The target is the N-terminal domain of a PadR transcription regulator from the haloarchaeal genus Haloprofundus; PadR proteins are DNA-binding repressors and activators built around a winged-helix fold.

Target sequence: MRRNNRQTNESCVVPPEAATAITPLTGFQRDTLCVVAALDDAAPTGVVIAQTLGDIYEEEITSGRVYQNLRTLVEADLLEKRPIDGRTNAYTVTESSCDGLRAYAAWTEACVEAVGEPHPLFAI

The site is mostly helical. Target residues Val35, Ala38, Leu39, Val47, Val48 and Ile56 give it a greasy character, Gln51 and Thr52 add polarity, and Asp55 and the loop residue Glu58 bring negative charge. A good partner therefore has to fill a nonpolar surface while answering two acids.

The binder is a nanobody, a single antibody domain that reaches its target mainly through three loops, CDR1 to CDR3. Residues are numbered sequentially along the chain, not by an antibody scheme.

Starting nanobody: DVQLQASGGGSVQAGGSLRLSCVASQNLSRAATIGWYRQVPGSQRERVALIFAEGLRYAGSVEGRFTISRDNAKNSIYLQMNNLKPEDSAVYYCRALIDQEYWGQGTQVTVSS

Structure prediction before any mutation:
């Protein structure tokens, strides 16, 4: 029983390679990705994503900010955009997003679990 | 197109309770967010309670006293309001964000001191 948890905590200092698609994102981009992932069954439009973010933040989120960041996430292969009609697109998360988000979440959990424990990389 | 029908408002003494209901014309299981808002004349509409995914959020002024819930089988959203205060007097509106936002027509709550 001893020491098993400490070996899993070594990933806390450095994010895992599987999370490298997520770690360079801004907080807003990461939240946007999480919203699209949470709404995956609905294949949300940019309007729904923007209003959901506004609901979560309790503030108005401009369309320009949302669409600028959606474009960035599509270019990074973290979202897939699909036309519904000539002016409206639906968005879904890619496999890369899901894998990256899962790895990022595991890394943050490991960091929290290390609170108050001697960290192996910095032990003298 | 989605219709939301709000009901359950009324007059009550301070310390009393009311339960608001909001019935949708179609299923709410795919709604991105569901919420209750309130407005007094001359003020902006303010959020009272929100459901996003399985998370619940409340305005600080109502936390511990109000409970939002939904029943997807009945296409309904509820707001249980306990320990009501005169400052809770307002028109209460339900809202659902699906393909766009939809609002109920409002129901008046009046709390006497």
């Amino acid at each position: 029983m001893r020491r098993n948890n400490r070996q899993t905590n070594e990933s806390c200092v450095v994010p895992p390679e599987a999370a490298t698609a997520i770690t360079p994102l801004t907080g807003f981009q990461r939240d946007t990705l999480c919203v699209v992932a949470a709404l995956d069954d609905a294949a949300p439009t940019g309007v729904v994503i923007a209003q959901t973010l506004g609901d979560i933040y309790e503030e108005e989120i401009t369309s320009g900010r949302v669409y600028q960041n959606l474009r960035t996430l599509v270019e990074a292969d973290l979202l897939e955009k699909r036309p519904i009609d000539g002016r409206t697109n639906a968005y879904t998360v890619t496999e890369s997003s899901c894998d990256g988000l899962r790895a990022y979440a595991a890394w943050t959990e490991a960091c929290v679990e290390a609170v108050g424990e001697p960290h192996p990389l910095f032990a003298i | 197109d989605v219709q939301l029908q709000a009901s359950g408002g009324g007059s009550v003494q301070a310390g009393g309770s009311l339960r608001l209901s909001c019935v949708a014309s179609q299923n709410l299981s795919r709604a991105a967010t569901i919420g209750w808002y309130r407005q007094v004349p001359g003020s902006q509409r303010e959020r009272v309670a929100l459901i996003f995914a399985e998370g619940l959020r409340y305005a600080g002024s109502v936390e511990g006293r109000f409970t939002i819930s939904r029943d997807n089988a009945k296409n309904s959203i509820y707001l249980q309001m306990n320990n009501l205060k005169p400052e809770d007097s307002a028109v209460y509106y339900c809202r659902a964000l699906i393909d766009q936002e939809y609002w109920g027509q409002g129901t008046q709550v009046t709390v006497s001191s």

In the starting model, binder Phe52 (CDR2) lay across Val35, Ala38, Leu39, Thr52 and Ile56. Arg95 (CDR3) formed a salt bridge with Asp55, and Arg47 (framework) formed one with Glu58 while also hydrogen-bonding to the backbone of Asp55. Thr33 (CDR1) touched Thr52 and hydrogen-bonded to Asp55. Ala32 met Leu39, Leu50 met Asp55, Leu97 met Val48 and Gln51, and the side chain of Arg30 hydrogen-bonded to the backbone of Asp41.

Both the structures and the binding outcomes below were computed, not measured, so experiments could tell a different story.

## Candidate 1: Thr33→Arg + Phe52→Tyr

With Thr33→Arg in CDR1 and Phe52→Tyr in CDR2, the candidate was expected to be a much weaker binder, and the starting nanobody remained the parent sequence. Thr33 had contacted Thr52 and Asp55, and Phe52 had covered the nonpolar patch. The model gave no reliable placement for the replacements. One possible reason is that a bulky charged chain and an added hydroxyl suited these close-packed spots poorly, but the pair cannot be separated.

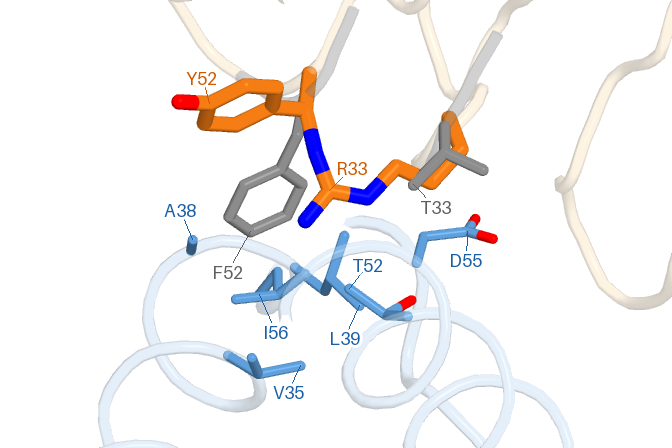
Close-up of Thr33→Arg + Phe52→Tyr, old side chains gray and new ones orange, with target residues Val35, Ala38, Leu39, Thr52, Asp55 and Ile56 in blue. Throughout, dashed lines are the polar contacts of just the one model drawn; some don't hold up in repeat predictions, and the text doesn't count them.

## Candidate 2: Leu50→Glu

The single CDR2 mutation Leu50→Glu was computed to be strongly unfavorable, so the parent sequence did not change. Leu50 had rested against the target's Asp55. No trustworthy pose came back for Glu50, but charge offers a likely explanation: a second acid beside Asp55 would be expected to repel it.

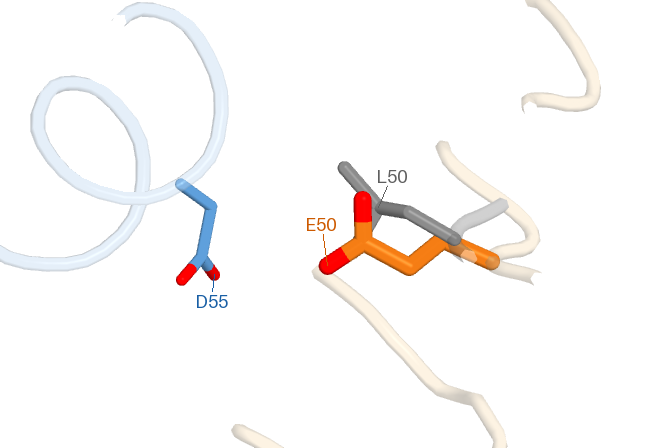
Close-up of Leu50→Glu beside target residue Asp55.

## Candidate 3: Arg95→His + Leu97→Val

Two CDR3 mutations, Arg95→His and Leu97→Val, together made a much poorer predicted binder, and the parent sequence was kept. Arg95 had paired its positive charge with Asp55, while Leu97 had sat against Val48 and Gln51. The new contacts could not be modelled with confidence. Histidine is a less dependable positive charge than arginine, which may have weakened the answer to Asp55, though valine's share of the loss is unknown here.

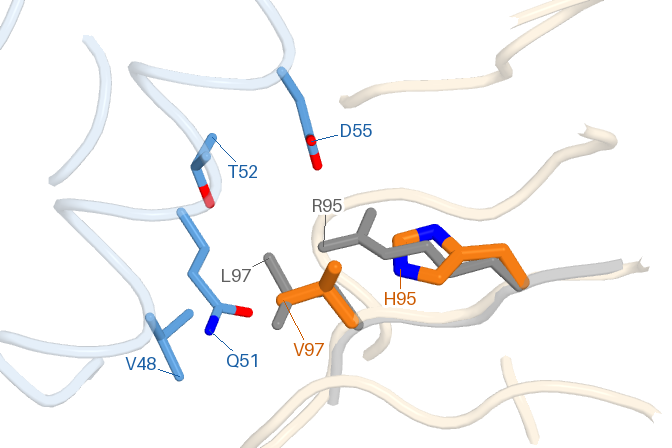
Close-up of Arg95→His + Leu97→Val, laid onto the earlier design's pose, with target residues Val48, Gln51, Thr52 and Asp55.

## Candidate 4: Gly55→Met

Gly55→Met, in CDR2, was expected to be a stronger binder, and it became the new parent sequence. Neither the glycine nor the methionine held a steady contact with the target, so the interface does not explain the gain. An effect on the loop itself is conceivable, but nothing in the contacts demonstrates it.

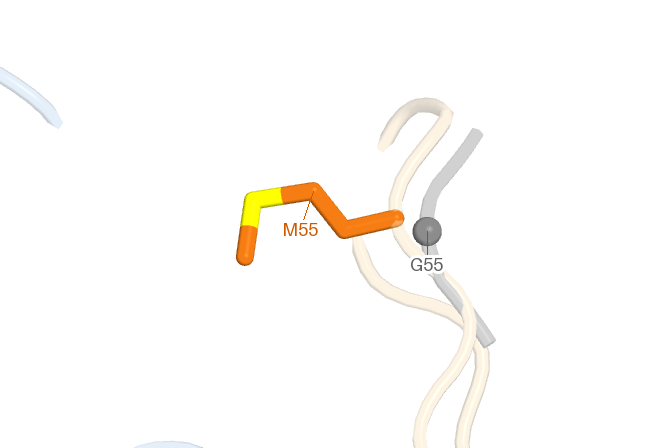
Close-up of Gly55→Met, with no target residue close enough to be drawn.

## Candidate 5: Leu97→Val

Tested alone on the Met55 parent, Leu97→Val was a poorer predicted binder and was not carried forward. In this parent, Leu97 packed against Gln51, and Val97 still did. Arg95 even gained a hydrogen bond to Gln51. The listed contacts therefore do not account for the loss; valine's smaller side chain, filling less space, is a plausible cause.

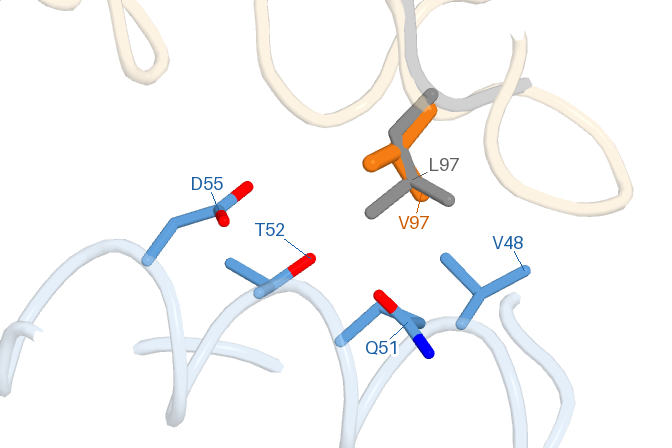
Close-up of Leu97→Val near target residues Val48, Gln51, Thr52 and Asp55.

## Candidate 6: Phe52→Leu

Replacing the central CDR2 aromatic, Phe52→Leu, was computed to be highly unfavorable, leaving the Met55 parent in place. Phe52 had spanned five target residues: Val35, Ala38, Leu39, Thr52 and Ile56. The position of Leu52 could not be predicted reliably. Leucine is nonpolar too, but it is smaller and lacks the flat ring, so it probably covered this broad patch less well.

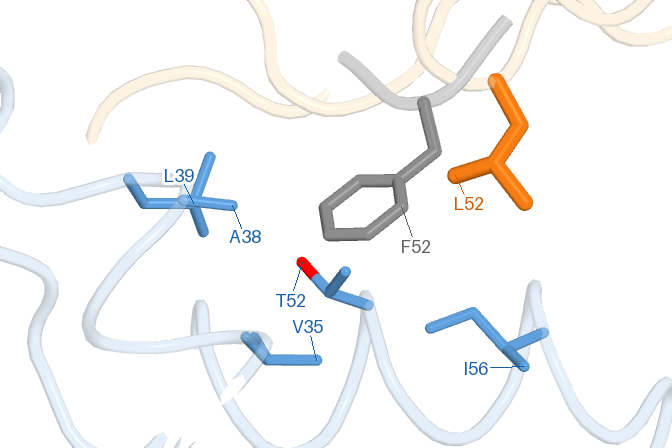
Close-up of Phe52→Leu against target residues Val35, Ala38, Leu39, Thr52 and Ile56.

## Candidate 7: Ala32→Tyr + Asp99→Trp

Ala32→Tyr in CDR1 and Asp99→Trp in CDR3 gave a candidate expected to be a far weaker binder, so the parent sequence stood. Ala32 had packed on Leu39; Asp99 had only grazed Val48. Neither new aromatic could be placed with confidence. Two large rings in place of small side chains may have crowded the interface, but which one mattered more remains open.

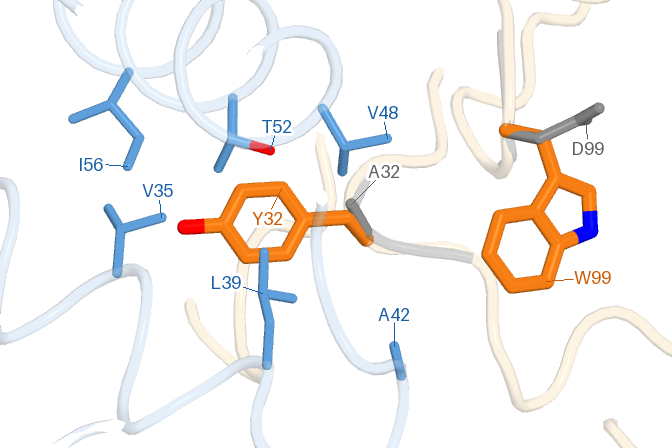
Close-up of Ala32→Tyr + Asp99→Trp, laid onto the earlier design's pose, with target residues Val35, Leu39, Ala42, Val48, Thr52 and Ile56.

## Candidate 8: Arg95→Trp + Ile98→Phe

The CDR3 pair Arg95→Trp and Ile98→Phe was a much poorer predicted binder, and the Met55 parent was retained. Arg95 had bridged to Asp55, whereas Ile98 had made only marginal contact with Val48. The model was unsure where the new side chains went. Tryptophan carries no positive charge to offer Asp55, a likely contributor, although phenylalanine at 98 cannot be excluded.

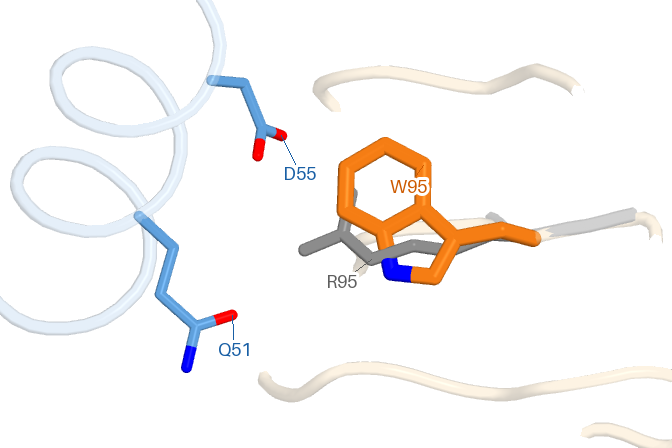
Close-up of Arg95→Trp, laid onto the earlier design's pose, with target residues Gln51 and Asp55.

## Candidate 9: Leu97→Ile

Leu97→Ile, again in CDR3, was computed to be very unfavorable and was set aside. Leu97 had packed on Gln51, but no dependable contacts could be assigned to Ile97. Leucine and isoleucine are equally greasy and equal in atom count, so the difference probably lies in shape: isoleucine branches closer to the backbone, as valine does.

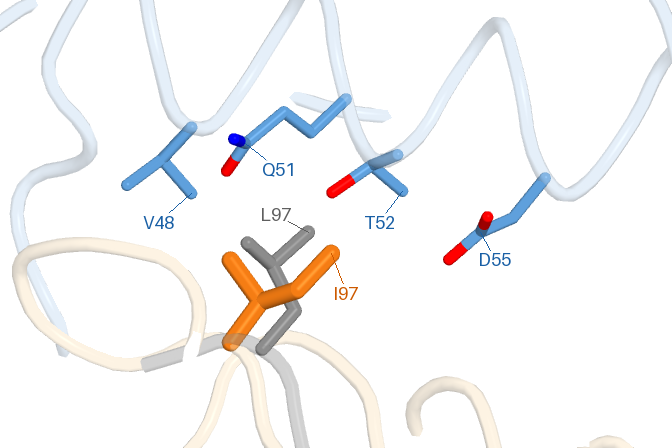
Close-up of Leu97→Ile near target residues Val48, Gln51, Thr52 and Asp55.

## Candidate 10: Leu50→Phe + Glu101→Pro

Leu50→Phe in CDR2 and Glu101→Pro in CDR3 together were expected to give a stronger binder, and this double mutant became the parent sequence. Leu50 had touched only Asp55; Phe50 touched Asp55 and Ile56. Position 101 stayed at the margin, near Gln51, before and after. Leu97 also gained contact with Thr52, while Arg30 lost its hydrogen bond to the Asp41 backbone. The larger nonpolar ring at 50 plausibly helped, but the pair shares the credit.

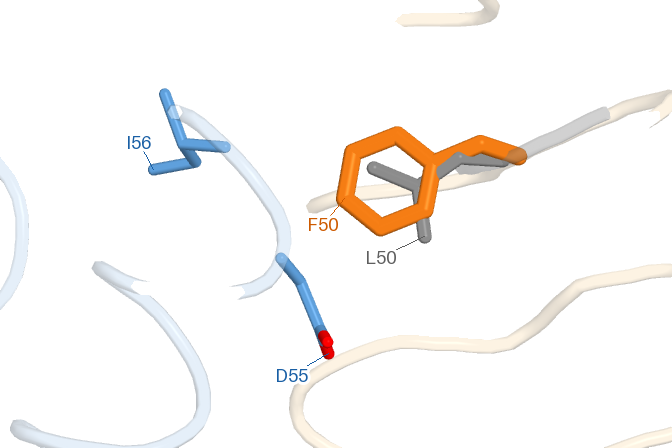
Close-up of Leu50→Phe beside target residues Asp55 and Ile56.

## Candidate 11: Ile98→Val

The CDR3 mutation Ile98→Val left predicted binding about the same, and the parent sequence was not replaced. Both side chains made only slight contact with Val48. Swapping one nonpolar residue for a slightly smaller one at the edge of the interface would be expected to matter little.

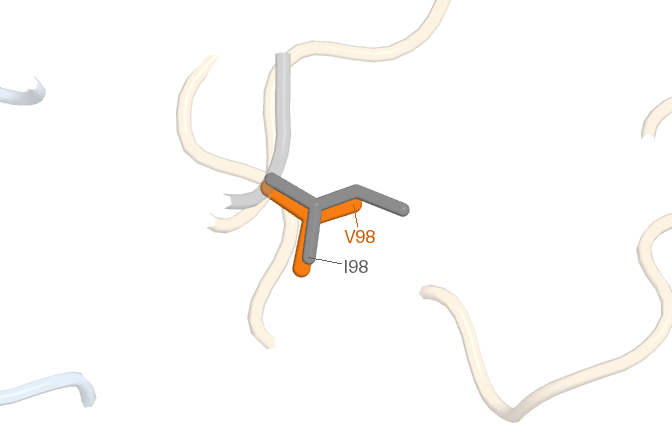
Close-up of Ile98→Val, with no target residue close enough to be drawn.

## Candidate 12: Ala32→Val + Phe50→Ile

Ala32→Val in CDR1 and Phe50→Ile in CDR2 formed a candidate computed to be severely unfavorable, so Phe50 and Ala32 stayed in the parent. Val32 kept Leu39 and added Thr52, but Ile50 kept Asp55 and lost Ile56. Elsewhere, Thr33 lost its packing on Thr52, and Phe52 lost Val35 and Ala38. A new salt bridge between binder Arg57 and target Glu58 did not compensate. The combined change in bulk may have shifted the neighboring side chains; the two mutations cannot be judged separately.

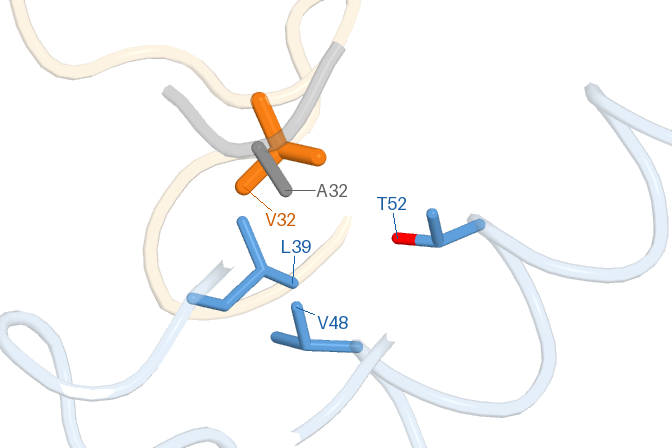
Close-up of Ala32→Val near target residues Leu39, Val48 and Thr52.

## Candidate 13: Pro101→Ala

Pro101→Ala, in CDR3, was predicted to bind about as well as its parent, and proline was retained. Either residue just brushed Gln51. With so little contact at stake, a small change between two nonpolar side chains probably had little to disturb.

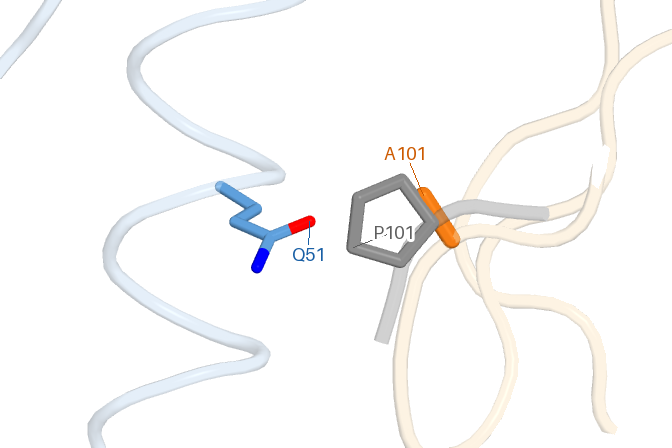
Close-up of Pro101→Ala beside target residue Gln51.

## Candidate 14: Phe52→Trp

Enlarging the central CDR2 aromatic, Phe52→Trp, made a poorer predicted binder, so the parent kept its phenylalanine. Trp52 packed on the same five residues as Phe52: Val35, Ala38, Leu39, Thr52 and Ile56. The contact list thus gives no explanation. Tryptophan's greater bulk may have fitted less comfortably in the same place.

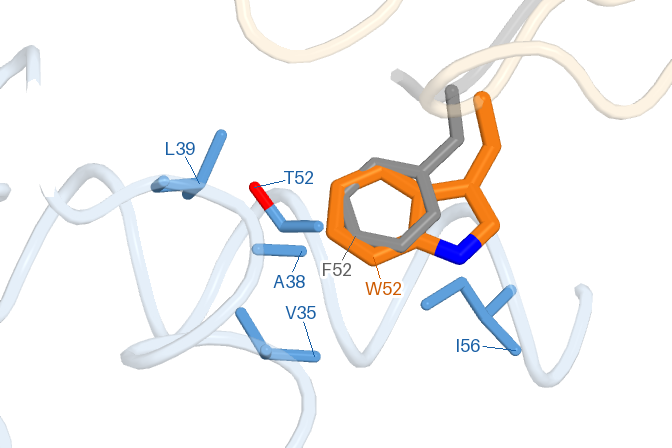
Close-up of Phe52→Trp against target residues Val35, Ala38, Leu39, Thr52 and Ile56.

## Candidate 15: Arg57→Asp

Arg57→Asp, in CDR2, was expected to be a stronger binder and became the parent sequence. Arg57 had made no steady target contact in the previous parent, while Asp57 sat near Glu58, which carries the same negative charge. Simple electrostatics would predict a penalty there, so the contacts leave this improvement unexplained.

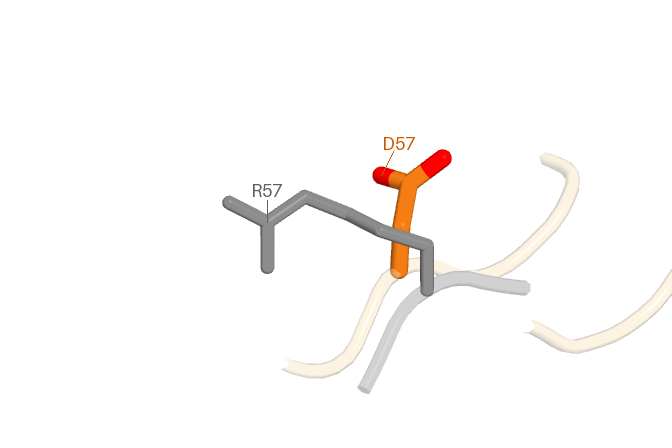
Close-up of Arg57→Asp, with no target residue close enough to be drawn.

## Candidate 16: Ile98→Val

Ile98→Val, now tested on the Asp57 parent, was again computed to be roughly neutral, and Ile98 was kept. As before, both residues only skimmed Val48. The repeat fits the view that this marginal position has little to gain or lose from so small a change.

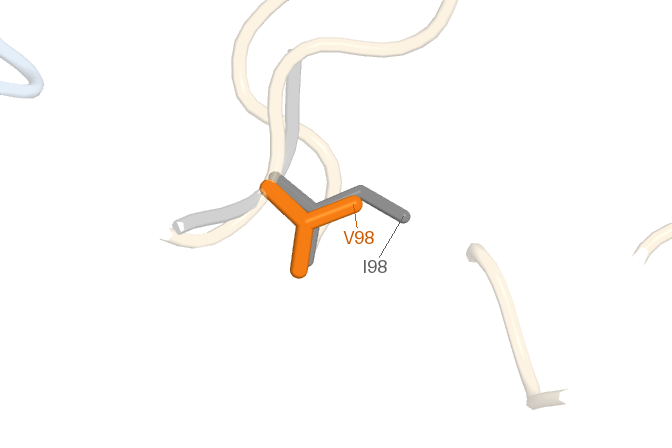
Close-up of Ile98→Val in the Asp57 parent, with no target residue close enough to be drawn.

## The best design

The best design overall was candidate 15, which carried Leu50→Phe, Gly55→Met, Arg57→Asp and Glu101→Pro. It was expected to be a much stronger binder than the starting nanobody, and its interface was modelled with confidence.

Best nanobody: DVQLQASGGGSVQAGGSLRLSCVASQNLSRAATIGWYRQVPGSQRERVAFIFAEMLDYAGSVEGRFTISRDNAKNSIYLQMNNLKPEDSAVYYCRALIDQPYWGQGTQVTVSS

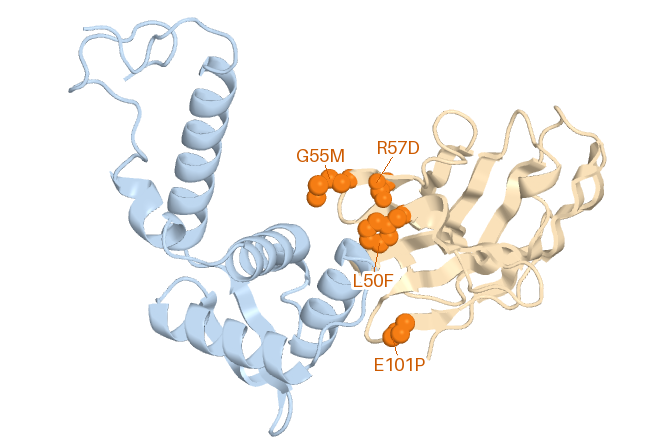
The whole complex, target pale blue and binder pale orange, with the side chains that differ from the start shown as orange spheres.

## What this target wants from a binder

The predictions favor a nonpolar center with charge matched around it. Position 52 carries much of that center and favors phenylalanine: leucine and tryptophan were each predicted to be worse alone, and tyrosine was worse alongside another mutation. Position 50 favors a large nonpolar side chain that reaches Ile56. Phenylalanine did well there, though together with Glu101→Pro; glutamate, facing Asp55, was strongly disfavored.

Position 97 favors leucine, since both valine and isoleucine were predicted to lose binding. At 95, arginine answers Asp55; histidine and tryptophan both fared badly, but only in pairs. Arg47 appears to play a similar part toward Glu58, though it was never varied. Ala32 and Thr33 seem best left small, with the caution that their replacements, too, were tested only in combination.

At the margins, Ile98→Val and Pro101→Ala changed little. Met55 and Asp57 were predicted to help for reasons the contacts do not show, so they are better treated as observations than as rules. Above all, the predictions advise against putting an acid at position 50, removing the positive charge at 95, or altering the size and shape of the side chains at 52 and 97.